Designing an antibody against a Delftia DUF551 protein

The binder covered a patch of strands and loops on a DUF551 domain-containing protein from Delftia, a surface where tyrosines lay among acidic residues and a few arginines. All structures and binding effects described here were computed, and none was measured. The binder was an antibody Fv, numbered sequentially along each chain.

Target: MPTLPPNSDERDAALRELATALSATAAGHPLDISIGAAATFIVSQVEAVGDPDLFAYAARTLRRVADILQPQWAATADRMPPDETPVLIMLNGKVRIGELRWDHPGHEDSYRSYRYWDDPNDDGQGWEFADITHWAPMLTPPAE

Starting design: VH: EVQLQQSGTVLARPGTSVKMSCKASGYTFTDYWIHWVKQRPGQGLEWIGSIKPSRGKSNYKQKFKGKAKLTAVTSASTAYMEVNSLTNEDSAVYYCTRGYTITDIDYWGQGTLVTVSA VL: DIQMTQTTSSLSASLGDRVTIGCRASQDIEDYVNWYQQKPDGAVRLLIYYASNLHSGVPSRFSGSGSGTHFSLTISNLEQEDIGTYFCHQSKSFRLTFGSGTKLEIK

A model of the two together, with the target as the first chain:
């Protein structure tokens, strides 16, 4: 079994080459079959290796694909958004844009960390961390 | 040592604006919040708003939105507050303060006295 | 917003006394209370953070206690330099609020 190259440029090239070959192969098949085959392949490869780090990598990669294809609401109790990144938030039954902020003490032991939501479009507008329980990624820009 | 040096006393007429300064020294200005606090004579402390200089964004108490404007010049390690449309109710000492988080205050400036009279 | 109440507006005591200043929050704020001293000239400094932790450079005769909704600042062995007004502040919410202050005078 070929292994991925050890450096990032060589690894990226190998990934692009493989993705091109897979796209060419899939072009001869119905899309639902191609999707099913890809999912089956990923699961069988991860199971065959049995490496916990590979399970984690595959899960993160598949979550990114799912977020691109169909952005979904996540509970903050289950999964936090990236810090300082605009996301959709649910506030009192309405969708807003918010950014999660985290004031984190470096080596200053006299301070505790503090999380809150900031409105990136309105000075003086913000919400306590607990006021926002659900978020979703921003939509992918329209294709040109 | 941490110091917050505020600008001097202001005597102002009603309806005008005042812009006061808060020069920080002894720490990395962009790593900390600056909170502004109002104290009317013989009264308690009232939070006006907060700014993180690295972001340039401000958070205000609702009653001060549109009344106070917070800014910071990172190259000068200086925060500013402008209070517009002055009335007698704006006569107060205004403190700038430092906090590592948006909720904390650990150091205070000496205060700026603003007196508004006809 | 979280209301902070100091029901005693002024307090007179003698040198060497132990005095206690109270502060109450309108809701449970755990131990997220700070105490400040404002000298007669208007200078303000932090004394106590997170209800009971003494800030660097503050004399050990200052102490704080409480959790939830009731908090106190205690000054043992009162000295002349302790004249001033004492404020509590809640650090639970970024919408900062303060007690109305307790003025301490020496008889």
């Amino acid at each position: 079994m070929p292994t991925l190259p050890p450096n990032s440029d060589e690894r990226d090239a190998a990934l692009r080459e493989l993705a091109t070959a897979l796209s060419a192969t899939a072009a001869g098949h119905p899309l639902d079959i191609s999707i099913g085959a890809a999912a089956t392949f990923i699961v069988s490869q991860v199971e065959a290796v049995g490496d916990p780090d590979l399970f984690a990598y595959a899960a993160r990669t598949l979550r990114r694909v799912a977020d691109i294809l169909q952005p979904q609401w996540a509970a903050t109790a289950d999964r936090m958004p990236p810090d300082e990144t605009p996301v959709l938030i649910m506030l009192n039954g309405k969708v807003r844009i918010g950014e999660l902020r985290w004031d984190h003490p470096g080596h200053e032991d006299s301070y505790r960390s503090y999380r809150y939501w900031d409105d990136p479009n309105d000075d003086g507008q913000g919400w306590e961390f607990a006021d926002i329980t659900h978020w979703a990624p921003m939509l992918t820009p329209p294709a040109e | 040592e941490v110091q917050l040096q505020q600008s001097g006393t202001v005597l102002a007429r009603p309806g005008t604006s005042v812009k006061m300064s808060c020069k920080a020294s002894g720490y990395t200005f962009t790593d900390y919040w600056i909170h502004w606090v109002k104290q009317r004579p013989g009264q308690g402390l009232e939070w006006i708003g907060s700014i993180k200089p690295s972001r340039g964004k401000s958070n205000y108490k609702q009653k001060f939105k549109g009344k106070a404007k917070l800014t910071a010049v990172t190259s000068a390690s200086t925060a500013y507050m402008e209070v517009n449309s002055l009335t007698n109710e704006d006569s107060a000492v205004y403190y700038c303060t430092r906090g590592y988080t948006i909720t904390d205050i650990d150091y205070w400036g000496q205060g700026t006295l603003v007196t508004v009279s006809a | 917003d979280i209301q902070m109440t100091q029901t005693t507006s002024s307090l007179s005591a003698s040198l060497g006394d132990r005095v206690t200043i109270g502060c109450r929050a309108s809701q449970d704020i755990e131990d997220y209370v700070n105490w400040y001293q404002q000298k007669p000239d208007g200078a303000v400094r932090l004394l106590i953070y997170y209800a009971s932790n003494l800030h660097s450079g503050v004399p050990s005769r200052f102490s704080g206690s409480g959790s939830g909704t009731h908090f106190s600042l205690t000054i043992s062995n009162l000295e002349q330099e302790d004249i001033g007004t004492y404020f509590c502040h809640q650090s639970k919410s970024f919408r900062l609020t303060f007690g109305s202050g307790t003025k301490l005078e020496i008889k």

At the start, the heavy CDR-H3 loop lay against target D103, Y111, Y114 and Y116. The light chain met target R112 and the stretch from G126 to E128. Each trial was made from, and compared with, the best design so far, called the reference.

Trial 1, heavy T101L + light R95N, was predicted to be tolerated, with little net change. The leucine kept the threonine's packing against target D103 and Y114 and also reached R112 and S113. In CDR-L3, the asparagine rested against target Q125, whereas the arginine had hydrogen bonded to the G126 backbone. Gains and losses may have balanced, and neither edit was kept.

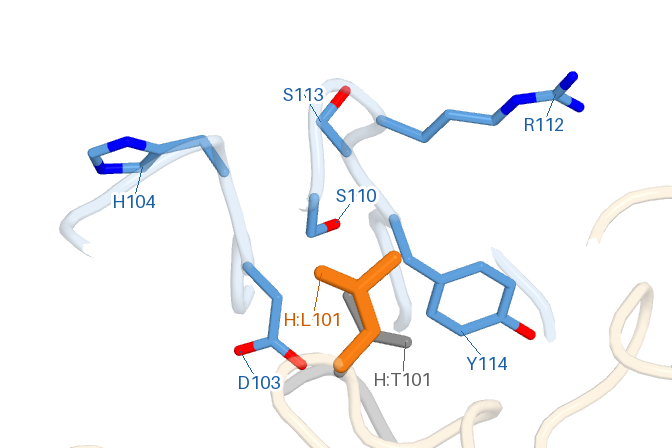
Heavy T101L near target D103, R112, S113 and Y114, with the old side chain gray, the new one orange and target residues blue. In every panel, a dashed line is a polar contact in that particular model; the text counts only contacts that most of the models share.

In trial 2, heavy R55E + heavy I102W was predicted to be severely damaging and was discarded. Heavy R55, in CDR-H2, had lain against target R101, while heavy I102 had packed against target Y114 and Y116 and bonded through its backbone to D103. The variant could not be placed reliably on the target. A broad, rigid tryptophan might have crowded the tyrosines, but either edit could have been responsible.

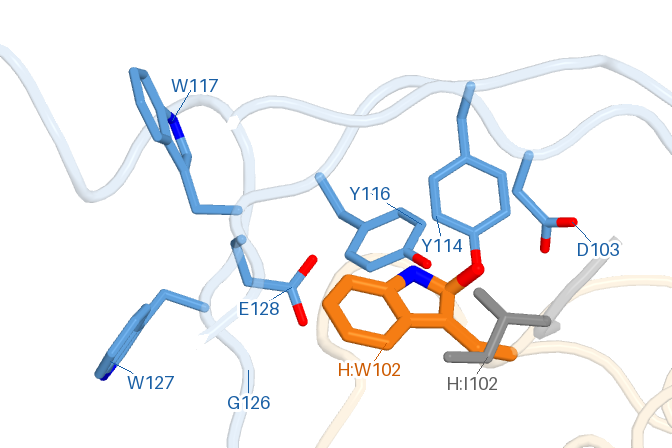
Heavy I102W with target D103, Y114, Y116 and W127.

Trial 3 made heavy D106F in CDR-H3, which was predicted to be harmless but no improvement. The aspartate had hydrogen bonded to target Y111 and packed against it; the phenylalanine found no lasting partner. New salt bridges, from heavy K52 to target D103 and heavy R98 to target D109, may have compensated. The reference stood.

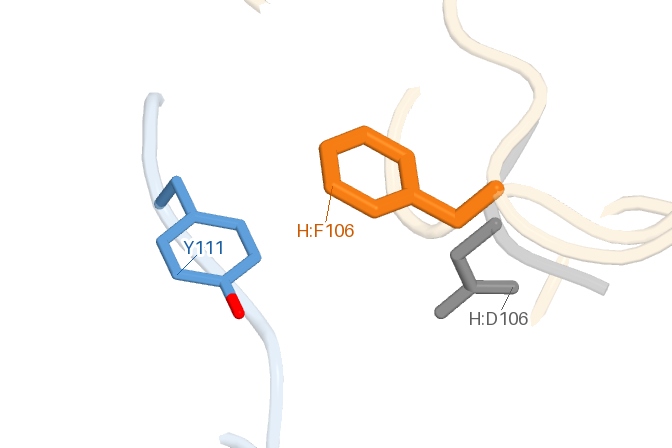
Heavy D106F beside target Y111.

Heavy Y100R + heavy T101D, in trial 4, was computed to be unfavorable and was dropped. The tyrosine's packing against target P105 and Y111 gave way to a backbone hydrogen bond to H107. The aspartate put negative charge beside target D103, where threonine had packed. Lost packing and charge repulsion were both plausible costs, but the trial did not separate them.

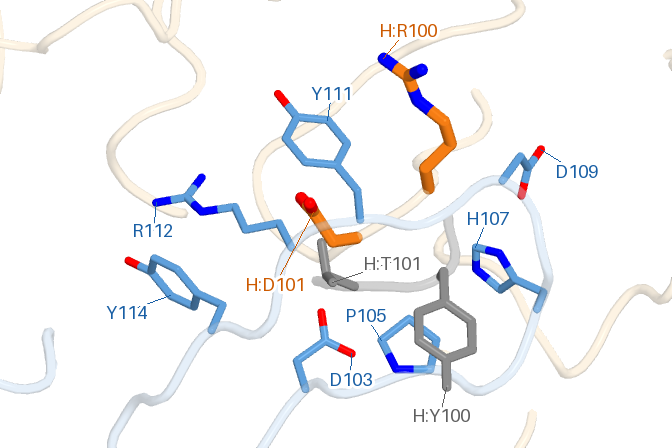
Heavy Y100R + heavy T101D among target D103, P105, H107 and Y111.

Trial 5, heavy I102D + light D31S, was predicted to be very harmful, so the reference remained. No dependable bound arrangement emerged, leaving only the old contacts to reason from. A short carboxylate would probably have been a poor substitute for isoleucine against target Y114 and Y116, especially near the acidic D103. Serine also could not have preserved the salt bridge from light D31, in CDR-L1, to target R112.

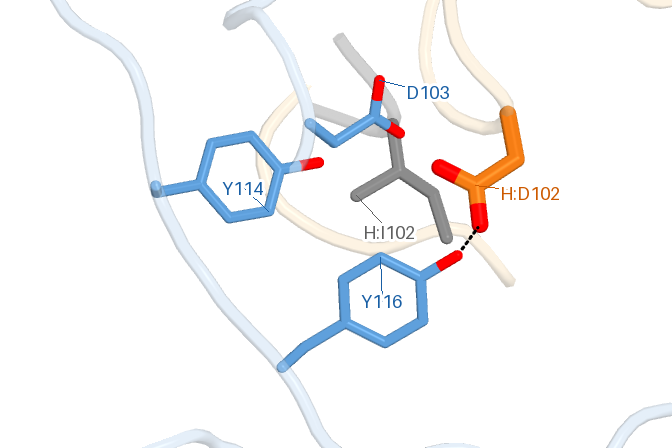
Heavy I102D with target D103, Y114 and Y116.

For trial 6, heavy S58D + light F94V was computed to be roughly neutral and was not adopted. In CDR-H2, a backbone hydrogen bond to target G124 was replaced by a glancing contact with D123. In CDR-L3, valine retained the phenylalanine's packing against target Y114, Y116, G126 and W127 but lost its contacts with E128. This suggested that the site did not require an aromatic ring.

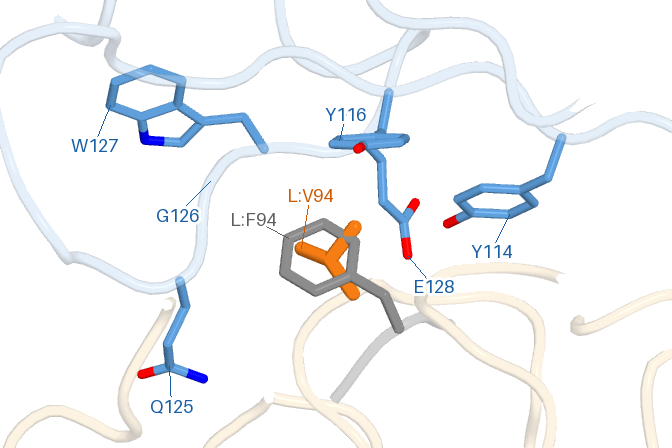
Light F94V against target Y114, Y116 and Q125 through E128.

Trial 7 introduced heavy T101H, which was predicted to be harmful and was set aside. Histidine packed against target D103 and Y114 as threonine had, but heavy D106 and light Y50 lost contacts with target Y111. The ring may have disturbed its neighbors, although similar losses had been tolerated in trials 1 and 3, so the contacts did not fully explain the result.

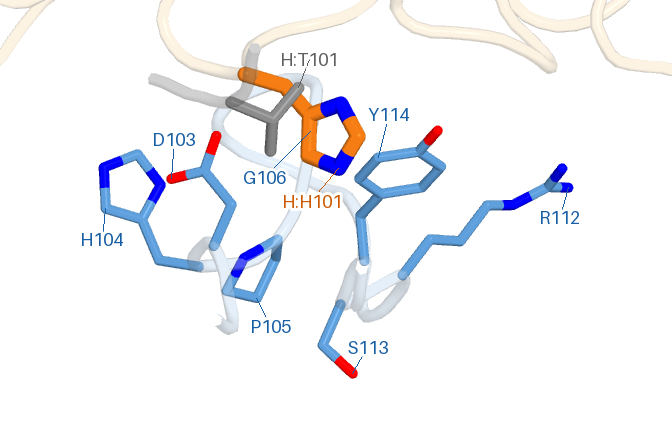
Heavy T101H near target D103, H104, R112 and Y114.

Light D31R, the edit in trial 8, was computed to be unfavorable and was not kept. The salt bridge to target R112 disappeared, and the new arginine made no stable contact. Heavy T101 also lost its packing against target D103 and Y114. The likeliest reading was that target R112 preferred an opposite charge across from it.

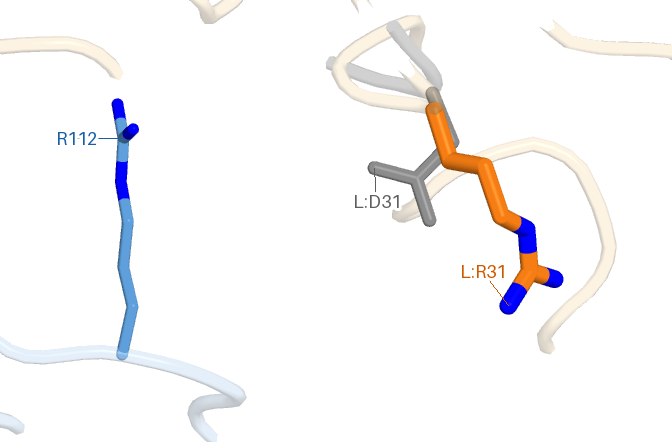
Light D31R beside target R112.

In trial 9, heavy R55H was predicted to be tolerated, without a gain. Histidine still lay against target R101 and removed the close pairing of positive charges, while heavy K52 gained a salt bridge to target D103. That repulsion had apparently cost little, and the reference kept its arginine.

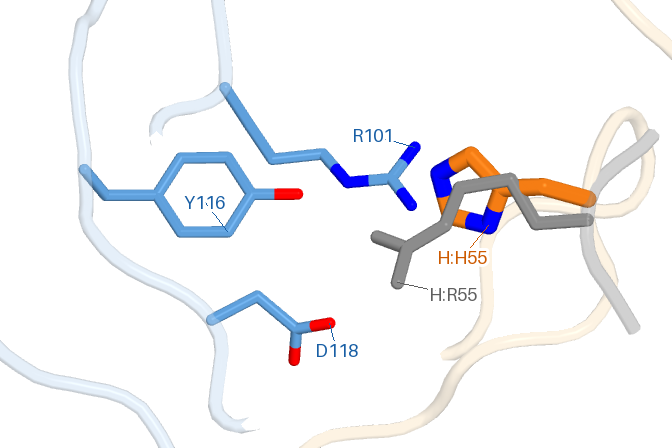
Heavy R55H with target R101, Y116 and D118.

Trial 10, light F94L, was predicted to be advantageous and became the new reference. Leucine preserved the packing against target Y114, Y116, G126, W127 and E128, kept the backbone hydrogen bond to E128, and added one to Y114. Nearby, heavy W47 met target Q125 and heavy N59 bonded to target D118 and G124, although light R95 lost its bond to target G126. Leucine may have let the loop settle better than phenylalanine did, while offering reach that valine lacked.

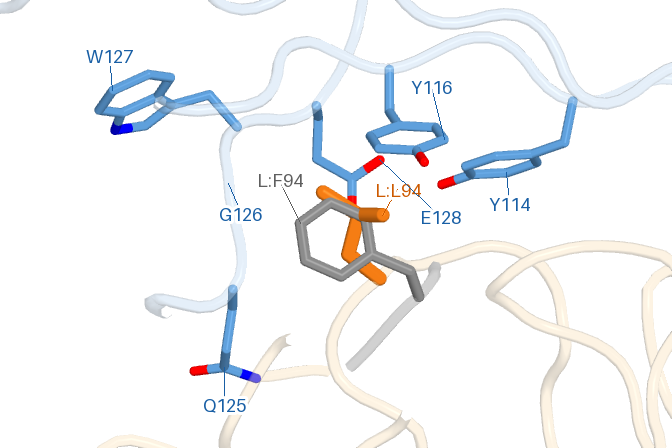
Light F94L against target Y114, Y116 and Q125 through E128.

With heavy I102R, trial 11 was computed to be about neutral, and the reference was unchanged. Arginine kept the backbone bond to target D103 and the packing against Y114 and Y116, and added a hydrogen bond to the Q125 backbone. Its flexible hydrocarbon stem probably stood in for isoleucine. Meanwhile, heavy Y100 lost a bond to the backbone of target P105.

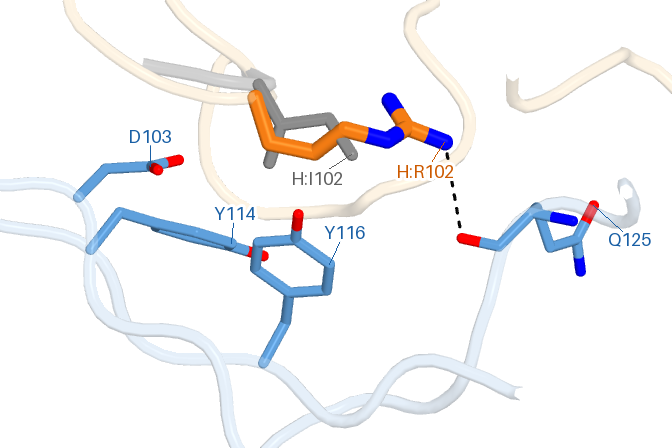
Heavy I102R with target D103, Y114, Y116 and Q125.

Trial 12 made heavy Y100F, which was predicted to be harmless but no better, and was not retained. Removing the hydroxyl cost the hydrogen bonds that tyrosine made in this reference to the backbone of target H104 and P105. Packing against H104 went too, but the ring stayed against target P105 and Y111, suggesting that it mattered more than the hydroxyl.

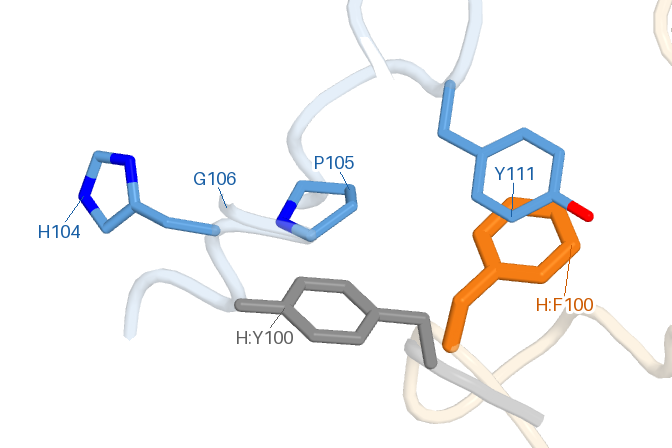
Heavy Y100F near target H104, P105 and Y111.

In trial 13, heavy W33Y + heavy S58P was computed to be favorable, and both edits joined light F94L in the reference. In CDR-H1, tyrosine kept the tryptophan's hydrogen bond to target D103, packed against that residue, and added a bond to Y116. Proline rested against target D123, which serine had only grazed in the previous reference, and heavy K57 gained contact with target P120. A well-placed hydroxyl and a stiffer CDR-H2 could each have contributed, but neither edit was tried alone.

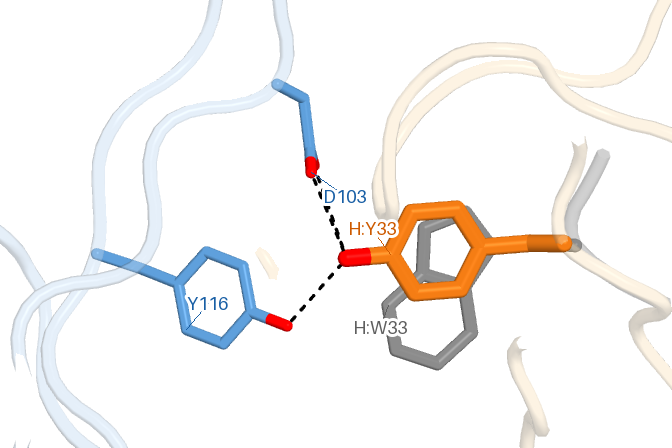
Heavy W33Y with target D103 and Y116.

Heavy I102R + heavy T103V, in trial 14, was predicted to be tolerated, leaving the reference in place. Arginine again reached the backbone of target Q125, and valine packed against target Y114 as the similarly shaped threonine had. The threonine hydroxyl therefore seemed dispensable, at least in this pairing.

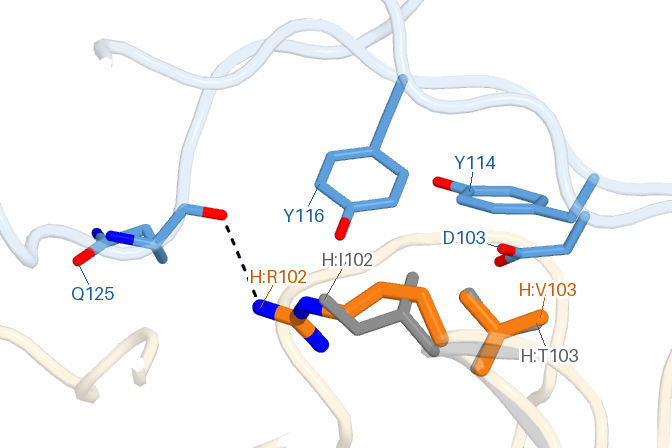
Heavy I102R + heavy T103V among target D103, Y114, Y116 and Q125.

Trial 15 applied heavy I102R alone to the updated reference; it was computed to be neutral again and was not kept. The isoleucine's contacts survived and the bond to target Q125 returned. Heavy Y60 also bonded to that residue's backbone, while light K92 lost its bond to target Y114. Added hydrogen bonds evidently did not guarantee stronger predicted binding.

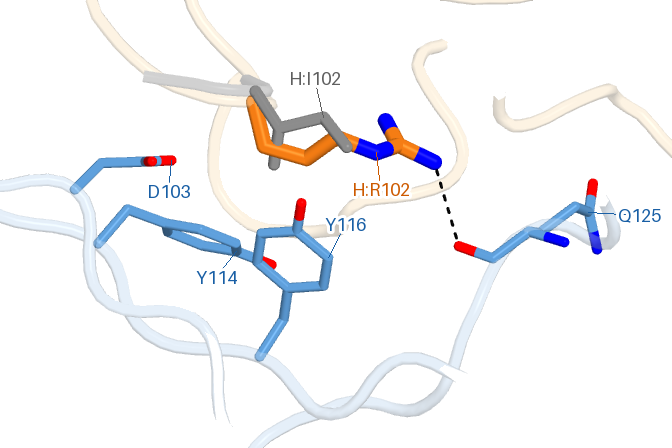
Heavy I102R beside target D103, Y114, Y116 and Q125.

Trial 16, heavy I102R + light V33L, was predicted to be harmless, with no advantage, and neither edit was carried forward. Arginine made the same contacts as before. Light position 33, in CDR-L1, had no persistent contact with the target as either valine or leucine, consistent with the lack of change.

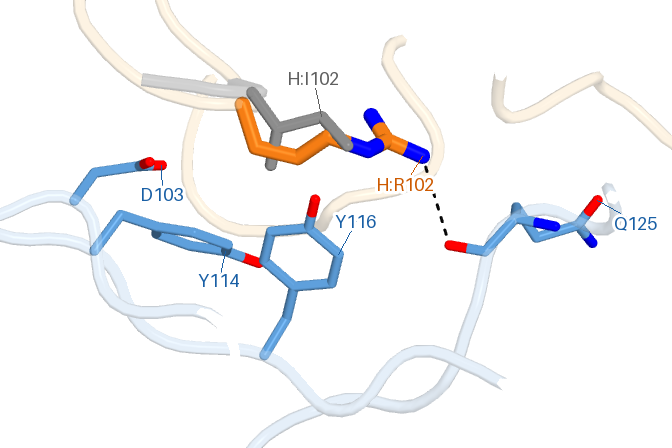
Heavy I102R facing target D103, Y114, Y116 and Q125.

The best design overall came from trial 13 and carried heavy W33Y + heavy S58P + light F94L. It was computed to be far more favorable than the start, with moderate confidence in the modelled interface.

Final design: VH: EVQLQQSGTVLARPGTSVKMSCKASGYTFTDYYIHWVKQRPGQGLEWIGSIKPSRGKPNYKQKFKGKAKLTAVTSASTAYMEVNSLTNEDSAVYYCTRGYTITDIDYWGQGTLVTVSA VL: DIQMTQTTSSLSASLGDRVTIGCRASQDIEDYVNWYQQKPDGAVRLLIYYASNLHSGVPSRFSGSGSGTHFSLTISNLEQEDIGTYFCHQSKSLRLTFGSGTKLEIK

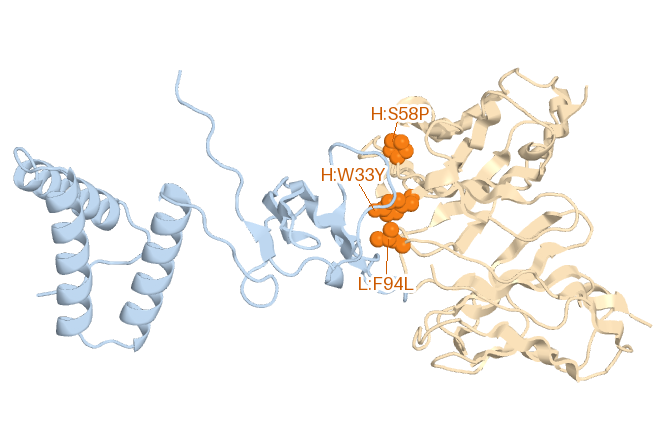
The whole final complex, with the target pale blue, the binder pale orange and side chains that differ from the start as orange spheres.

The predictions favored a binder that packed closely around target Y114 and Y116 and offered polar partners to D103 and R112. At light 94 they preferred leucine to phenylalanine, while valine, tried only in a pair, brought no gain. They favored heavy Y33 and P58 together, the first bonding to target D103 and Y116 and the second resting on D123. Heavy 102 accepted isoleucine or arginine, both able to lie against the tyrosines. Heavy 100 was suited by a tyrosine or phenylalanine ring, heavy 101 by threonine or, in a pair, leucine, and light 31 by an aspartate facing target R112.

The predictions argued against arginine at light 31 and histidine at heavy 101. They also disfavored heavy Y100R + heavy T101D and, most strongly, heavy R55E + heavy I102W and heavy I102D + light D31S, although the cost within each pair could not be assigned to one edit.